The target is the LpdD-like chaperone-like domain-containing protein from Liquorilactobacillus mali.

Target sequence: MQLHFTTSETSAGYTITAKVTLINRDLMIVVTGGDFDHIGAITTIASNMQLQTIRFPSHDGRLHQDHYISERIASGLKEILPGNCVVSAGVHVNQISKHQIAAAVPMAVQLARRIKDWLQHQPLPTVQPQYYQGAQHPQ

Starting minibinder: NPPFLSSEQFYRLKEELIEIMIEELKKFGIPFDPDNPEEWSELRKEAVYVMRFMFDNEDFSDEQ

A model of the two together, with the target as the first chain:
């Protein structure tokens, strides 16, 4: 079982990198890139729930691609997720151009595809947590 | 529409981004069927989505 996976894409003069950690059946994904790594947005998915996103404003007013990237990767994985998923994105490109903004689209698509392919080859745990039943409670 | 763009400026920028996005999709080998209206609709939604990030934190450049 491989618990960690790293994949990158480069276009229009910058790179975005996704670092994936498998936690049992759940995923933690951290996406960074460009000129300055940070945390700009977090998108969450749980089974049978819609995507939810929290955005952190930047002092310099640059929300470059962050929640687009986190939401795009989360959406690309949604149908095959074995559990909960968190995607953090923080990509900053100084003086980002229209071409660089547009290039984030196919880059995020490709990162999601590679994460999906990697995840589908993982032998996932089948042991389930034990829960109290009926009127059982902590002793 | 962003408050500082006219409807014509907004439309023109959206169409410019769509052209660039199609070019980038081709570079990555991601299929796009120009004869499929549903794929056009999704691409246009994507362009608007990307534009929102440009205007939320853009140091607006006059260069194109």
């Amino acid at each position: 079982m491989q618990l960690h996976f790293t994949t990158s894409e480069t276009s229009a003069g910058y790179t975005i990198t996704a670092k994936v950690t498998l936690i049992n059946r759940d995923l933690m994904i951290v996406v960074t890139g460009g000129d300055f790594d940070h945390i700009g947005a977090i998108t969450t998915i749980a089974s049978n729930m819609q995507l939810q996103t929290i955005r952190f404003p930047s002092h310099d007013g640059r929300l470059h691609q962050d929640h687009y990237i986190s939401e795009r990767i989360a959406s690309g994985l949604k149908e095959i997720l074995p559990g909960n998923c968190v995607v953090s994105a923080g990509v900053h490109v100084n003086q980002i151009s229209k071409h660089q903004i547009a290039a984030a689209v196919p880059m995020a698509v490709q990162l999601a595809r590679r994460i999906k392919d990697w995840l589908q080859h993982q032998p996932l745990p089948t042991v389930q947590p034990q829960y109290y039943q009926g009127a059982q409670h902590p002793q | 529409n962003p408050p500082f763009l006219s409807s014509e400026q907004f439309y023109r920028l959206k169409e410019e981004l769509i052209e660039i996005m199609i070019e980038e999709l081709k570079k990555f080998g991601i299929p796009f069927d120009p004869d499929n209206p549903e794929e056009w609709s999704e691409l246009r939604k994507e362009a608007v989505y990307v534009m929102r990030f440009m205007f939320d934190n853009e140091d607006f450049s006059d260069e194109q």

All structures and outcomes here come from computed predictions of the interface, and no affinity has been measured.

## Trial 1: I20R/F53I

I20R/F53I is predicted to be damaging, and the binder can no longer be placed with confidence. In the starting design, Ile20 on the binder's first helix rests against target His99 and Ala102, while Phe53 on its second helix meets target Gln65. Arginine puts a long, charged chain into a nonpolar contact, and isoleucine removes a flat ring. Either could be responsible.

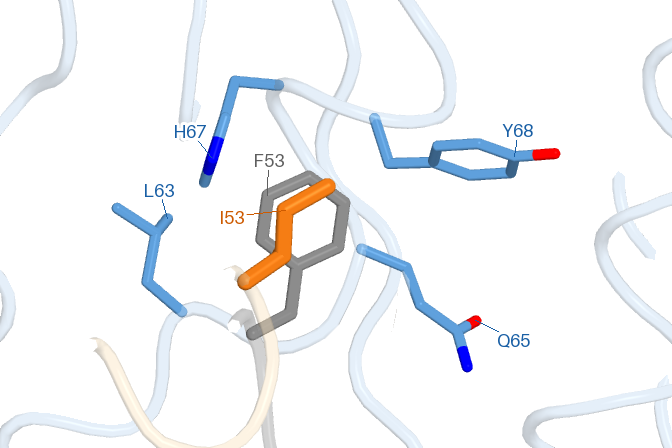
F53I near target Gln65 and Tyr68, with the old side chain gray, the new one orange and target residues blue. The close-ups each come from a single predicted structure, whose polar contacts are dashed; only those that persist from model to model count as bonds in the text.

## Trial 2: F53Y

On its own, F53Y is predicted to be tolerated. The ring gains a hydroxyl and trades its contact with target Gln65 for one with His67, apparently an even exchange. The starting design remains the running best.

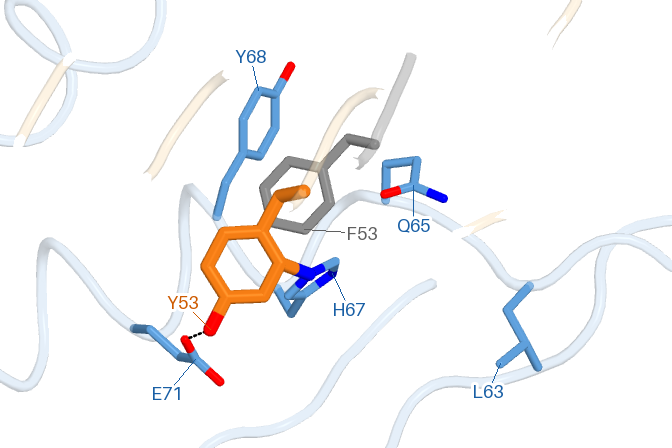
F53Y beside target Gln65, His67 and Tyr68.

## Trial 3: K27A/E46L

The K27A/E46L variant is expected to be a weaker binder, and its placement is uncertain. Binder Lys27 has no lasting target contact. Glu46, on the second helix, forms a salt bridge with target Arg72, hydrogen bonds to Tyr68 and touches Val105. Leucine can make neither polar interaction, which makes it the likelier cause, although the pair is not separated.

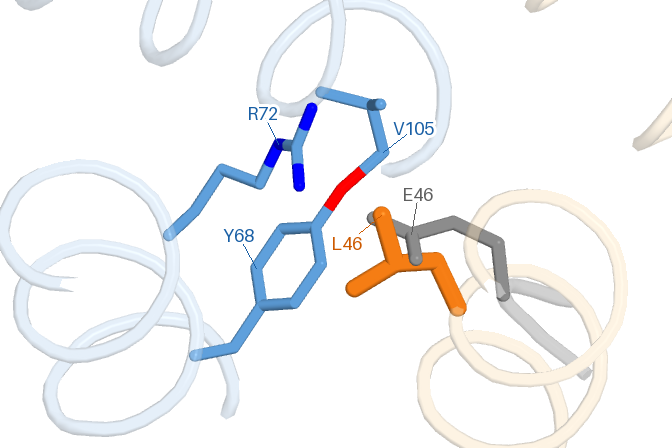
E46L with target Tyr68, Arg72 and Val105.

## Trial 4: E24Q

E24Q is predicted to be damaging. From the binder's first helix, Glu24 hydrogen bonds to target Ser11 and His99 and lies against Ala103 and Pro106. Glutamine has nearly the same shape, yet no reliable complex emerges. This suggests that the site needs the carboxylate, with its charge and two accepting oxygens.

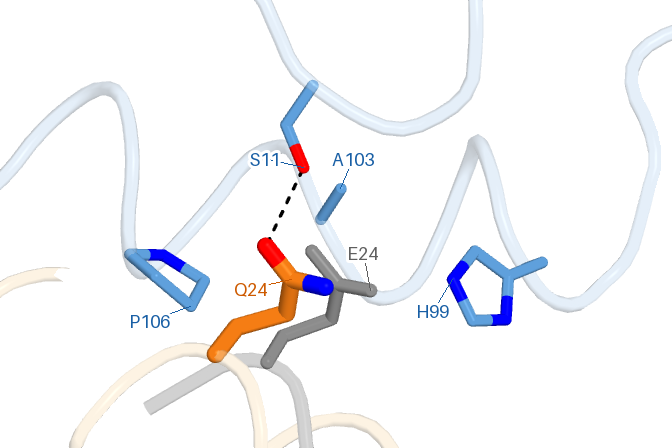
E24Q among target Ser11, His99, Ala103 and Pro106.

## Trial 5: E16A

With E16A, the design is expected to be a weaker binder. Glu16, also on the first helix, lies along target Lys98 and forms a salt bridge with it. Alanine has neither the reach nor the charge, which plausibly explains why the model loses confidence in the binding mode.

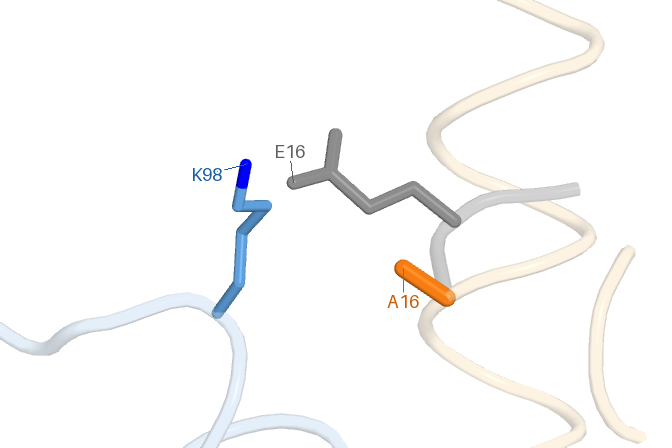
E16A opposite target Lys98.

## Trial 6: N57G

N57G is predicted to be tolerated. Asn57, in the loop after the binder's second helix, touches target Arg62, whereas glycine makes a backbone-to-backbone hydrogen bond with target Leu63. Other contacts appear, including a salt bridge from binder Asp59 to target Arg55, but they bring no net gain. The starting design stays.

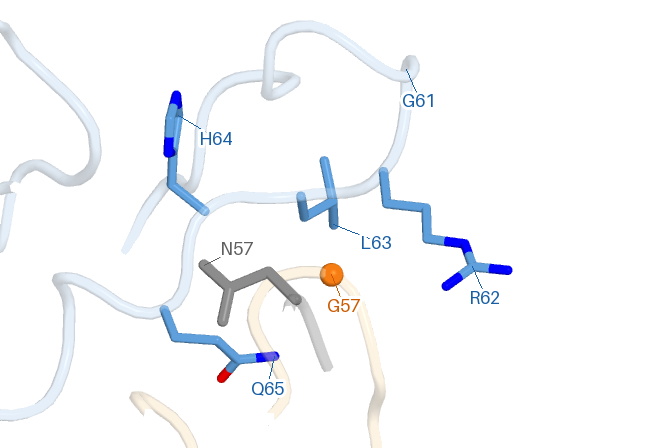
N57G beside target Arg62, Leu63 and Gln65.

## Trial 7: D59N

D59N is predicted to be advantageous and becomes the running best. Asp59, in the same loop, only grazes target Arg62, and the neutral asparagine has no consistent partner. Binder Glu46 also stops packing against target Tyr68. These contacts do not explain the improvement.

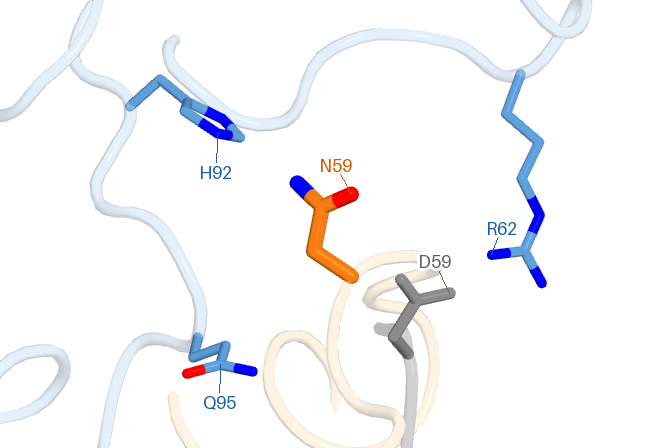
D59N with target Arg62, His92 and Gln95.

## Trial 8: V50L

The V50L mutation is predicted to be tolerated. Val50, on the binder's second helix, sits against target Tyr68 and Ile101, and leucine keeps both while reaching Val105. This hydrophobic patch seems to have room for another carbon without rewarding it, so valine stays.

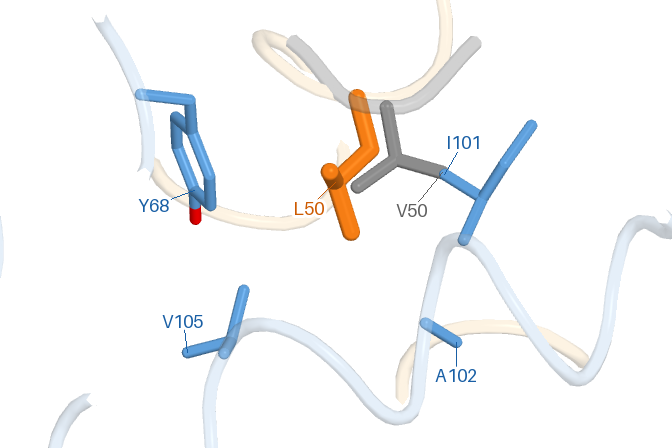
V50L against target Tyr68, Ile101 and Val105.

## Trial 9: I30Y

I30Y is predicted to be severely damaging. Ile30, in the loop between the binder's helices, nestles against target Val109, Gln110 and Arg113. With tyrosine, the model finds no dependable way to dock the binder. A long, rigid ring may simply not fit where a compact branched chain does.

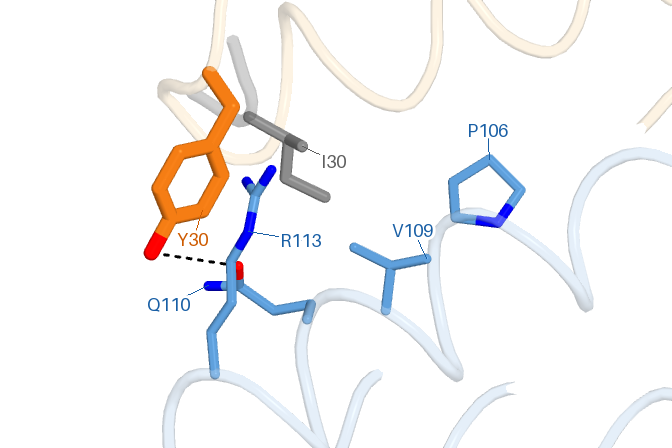
I30Y near target Val109, Gln110 and Arg113.

## Trial 10: F28Y/I30L

F28Y/I30L is expected to give a much weaker binder, with no trustworthy placement. Phe28, at the end of the binder's first helix, contacts target Glu9, Pro106, Met107 and Gln110, next to the Ile30 site. An added hydroxyl could crowd that spot, or leucine's different branching could spoil the fit at position 30. This trial cannot tell which.

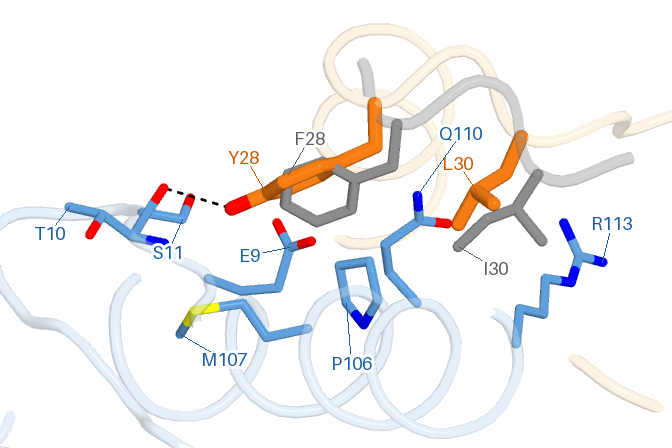
F28Y/I30L with target Glu9, Pro106, Met107, Gln110 and Arg113.

## Trial 11: E46D

Shortening the binder's acid with E46D is predicted to be advantageous, and it joins D59N in the running best. Aspartate keeps the salt bridge to target Arg72 and the contact with Val105, while binder Tyr49 loses its hydrogen bond and packing with target His67. A shorter chain might hold the charge with less flexibility, but the contacts show no clear reason for the gain.

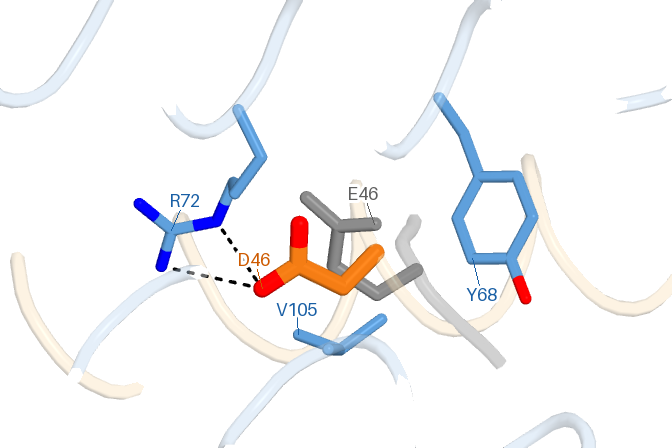
E46D with target Tyr68, Arg72 and Val105.

## Trial 12: E42Q/F53Y

The E42Q/F53Y design is expected to be a stronger binder, and both mutations are carried forward. On the binder's second helix, Glu42 hardly reaches target Arg72, whereas glutamine settles against it. Tyr53 keeps the phenylalanine's contacts with target Gln65 and Ile101 but not Tyr68, and binder Phe60 leaves target Ile101. F53Y alone was neutral in trial 2, which hints at Gln42, but the background has changed since then, so neither can be credited.

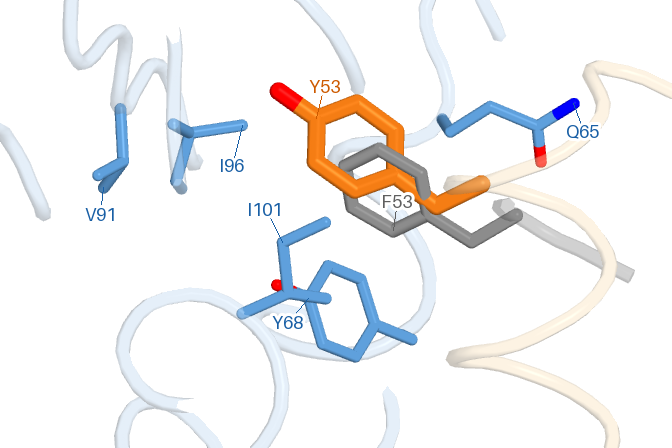
F53Y with target Gln65, Tyr68, Ile96 and Ile101.

## Trial 13: F28L/N57S

F28L/N57S is predicted to be advantageous and becomes the running best. Binder Leu28 keeps target Glu9, Pro106 and Met107, plus the backbone hydrogen bond to Gln110, while giving up packing on Ser11 and Gln110. Ser57, like the asparagine, only brushes target Gln65.

Binder Ile30 now reaches target Pro106, although Leu13 and Met54 lose their packing on target Lys98 and Ile101, respectively. The smaller leucine may let the neighbouring loop sit closer, but its effect is not isolated from that of Ser57.

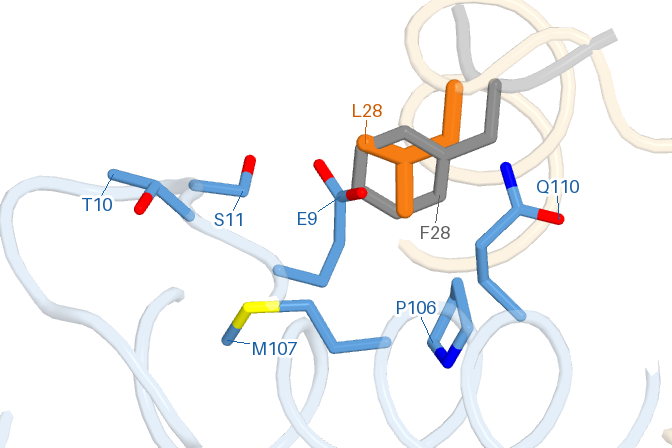
F28L among target Glu9, Pro106, Met107 and Gln110.

## Trial 14: L25S

L25S is predicted to be damaging. Leu25, on the binder's first helix, covers target Pro106, which serine scarcely reaches. Among other shifts, binder Asp56 loses its salt bridge to target Arg62, and Pro31 replaces Ile30 against target Arg113. A small polar side chain probably leaves the nonpolar proline ring poorly covered.

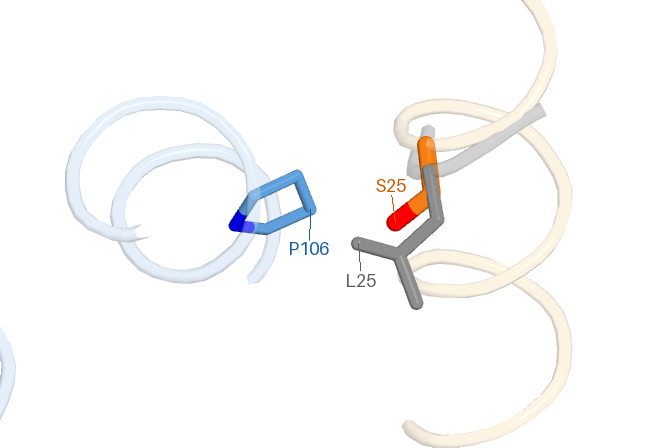
L25S opposite target Pro106.

## Trial 15: L13N

The L13N variant is expected to be a weaker binder. Leu13 makes only glancing contact with target Lys98, and asparagine adds a hydrogen bond to it, while binder Tyr53 slips off target Ile96. The new bond evidently is not enough. Asparagine is a poor helix former, so the cost may lie within the binder's first helix.

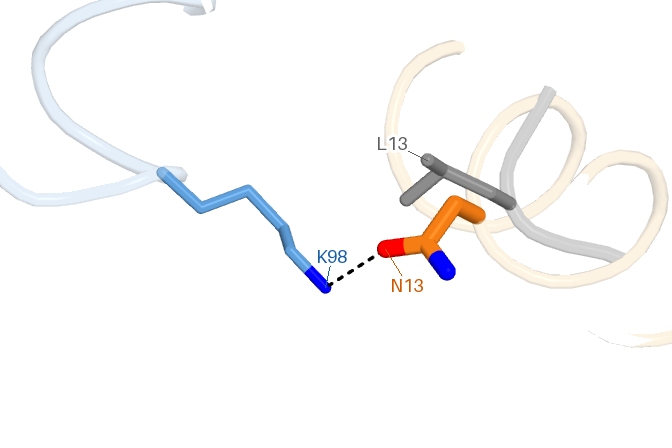
L13N beside target Lys98.

## Trial 16: L25Y/F60Y

Together, L25Y/F60Y is predicted to be damaging. Binder Tyr25 keeps target Pro106 and adds Val109, while position 60, in the binder's tail, has no stable contact with either ring. Binder Met54 regains target Ile101, but Tyr49, Val50 and Tyr53 lose target His67, Ile101 and Ile96, respectively. That loosening of the second helix may be the cost, and either mutation could cause it.

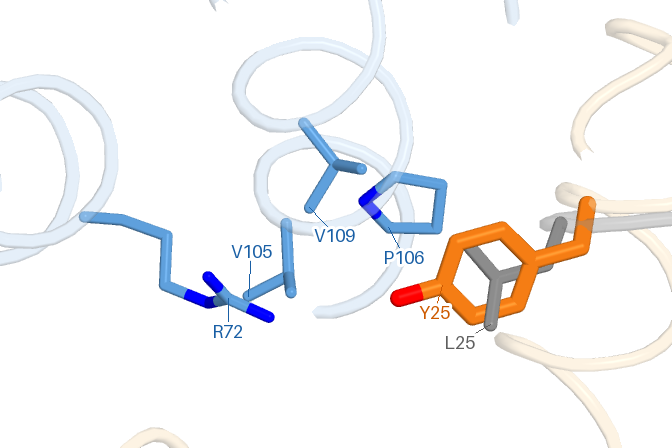
L25Y with target Pro106 and Val109.

## Trial 17: L25F

L25F is predicted to be tolerated, and the running best keeps its leucine. Phenylalanine covers target Pro106 and reaches Val109, and binder Glu58 gains a hydrogen bond to target Gln65. A ring therefore seems to fit here, which points to the tyrosine hydroxyl or F60Y as the trouble in trial 16.

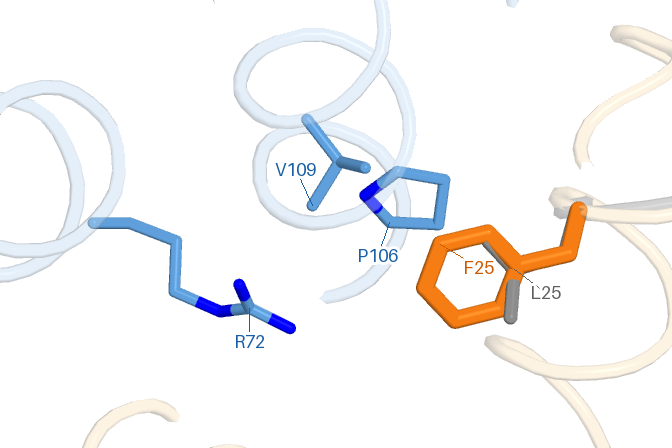
L25F with target Pro106 and Val109.

## Trial 18: D56N

D56N is predicted to be tolerated but is not kept. Asp56, in the binder's tail, forms a salt bridge with target Arg62, whereas asparagine only skims Arg62 and Gln65. Binder Phe60 finds target Ile96, and binder Glu58 approaches the like-charged target Asp60. The bridge appears dispensable, perhaps because this loop can rearrange.

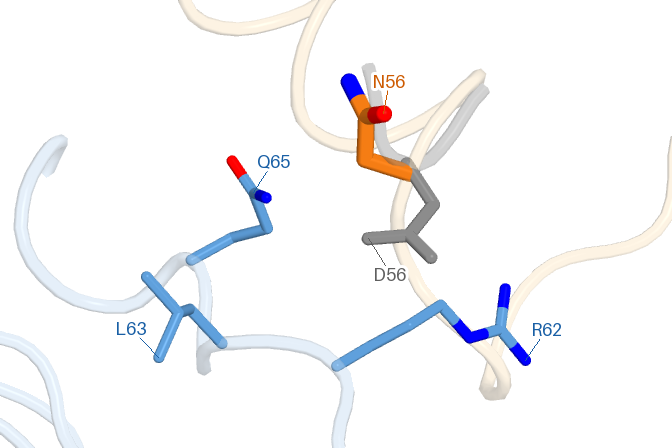
D56N near target Arg62 and Gln65.

## Trial 19: I30V

I30V is predicted to be tolerated, leaving the running best unchanged. Binder Ile30 touches target Pro106, Val109, Gln110 and Arg113, and valine keeps only Gln110. Binder Pro31 moves onto Arg113, possibly compensating. Valine shares isoleucine's branching near the backbone, which may suit this loop.

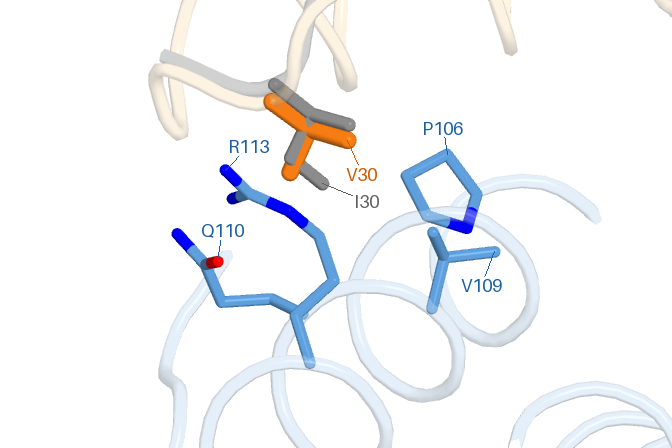
I30V with target Pro106, Val109, Gln110 and Arg113.

## The final design

The overall best comes from trial 13 and carries F28L/E42Q/E46D/F53Y/N57S/D59N. Its modelled interface is confident, and it is expected to be a much stronger binder than the starting design.

Final sequence: NPPFLSSEQFYRLKEELIEIMIEELKKLGIPFDPDNPEEWSQLRKDAVYVMRYMFDSENFSDEQ

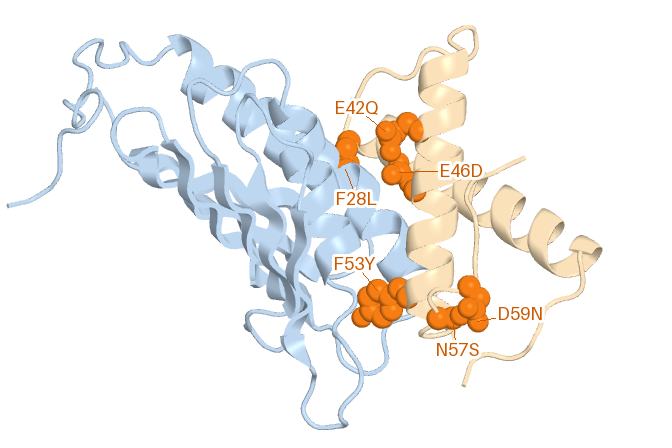
The whole final complex, with the target pale blue, the binder pale orange and side chains that differ from the start as orange spheres.

## What this target wants

The predictions favor nonpolar side chains along the target helix that runs from Lys98 to Arg113. Binder Leu17, Ile20, Met21, Leu25, Leu28 and Ile30 cover this stretch, while Tyr49, Val50 and Tyr53 engage the neighbouring surface around target Tyr68 and Ile101. Position 25 takes leucine or phenylalanine, position 30 isoleucine or valine, position 50 valine or leucine, and position 53 phenylalanine or tyrosine. Extra bulk and extra contacts bring no predicted benefit in themselves.

Around that core, the predictions favor acids on the binder: Glu16 for target Lys98, Glu24 for target Ser11 and His99, and position 46 for target Arg72, where aspartate outperforms glutamate. The tail is more forgiving, accepting a neutral residue at 56 and preferring asparagine to aspartate at 59.

They argue against removing the charge at binder positions 16 or 24, and against asparagine at 13, serine at 25 and especially tyrosine at 30. The pairs I20R/F53I, K27A/E46L, L25Y/F60Y and above all F28Y/I30L are also disfavored, though the blame within each remains unresolved.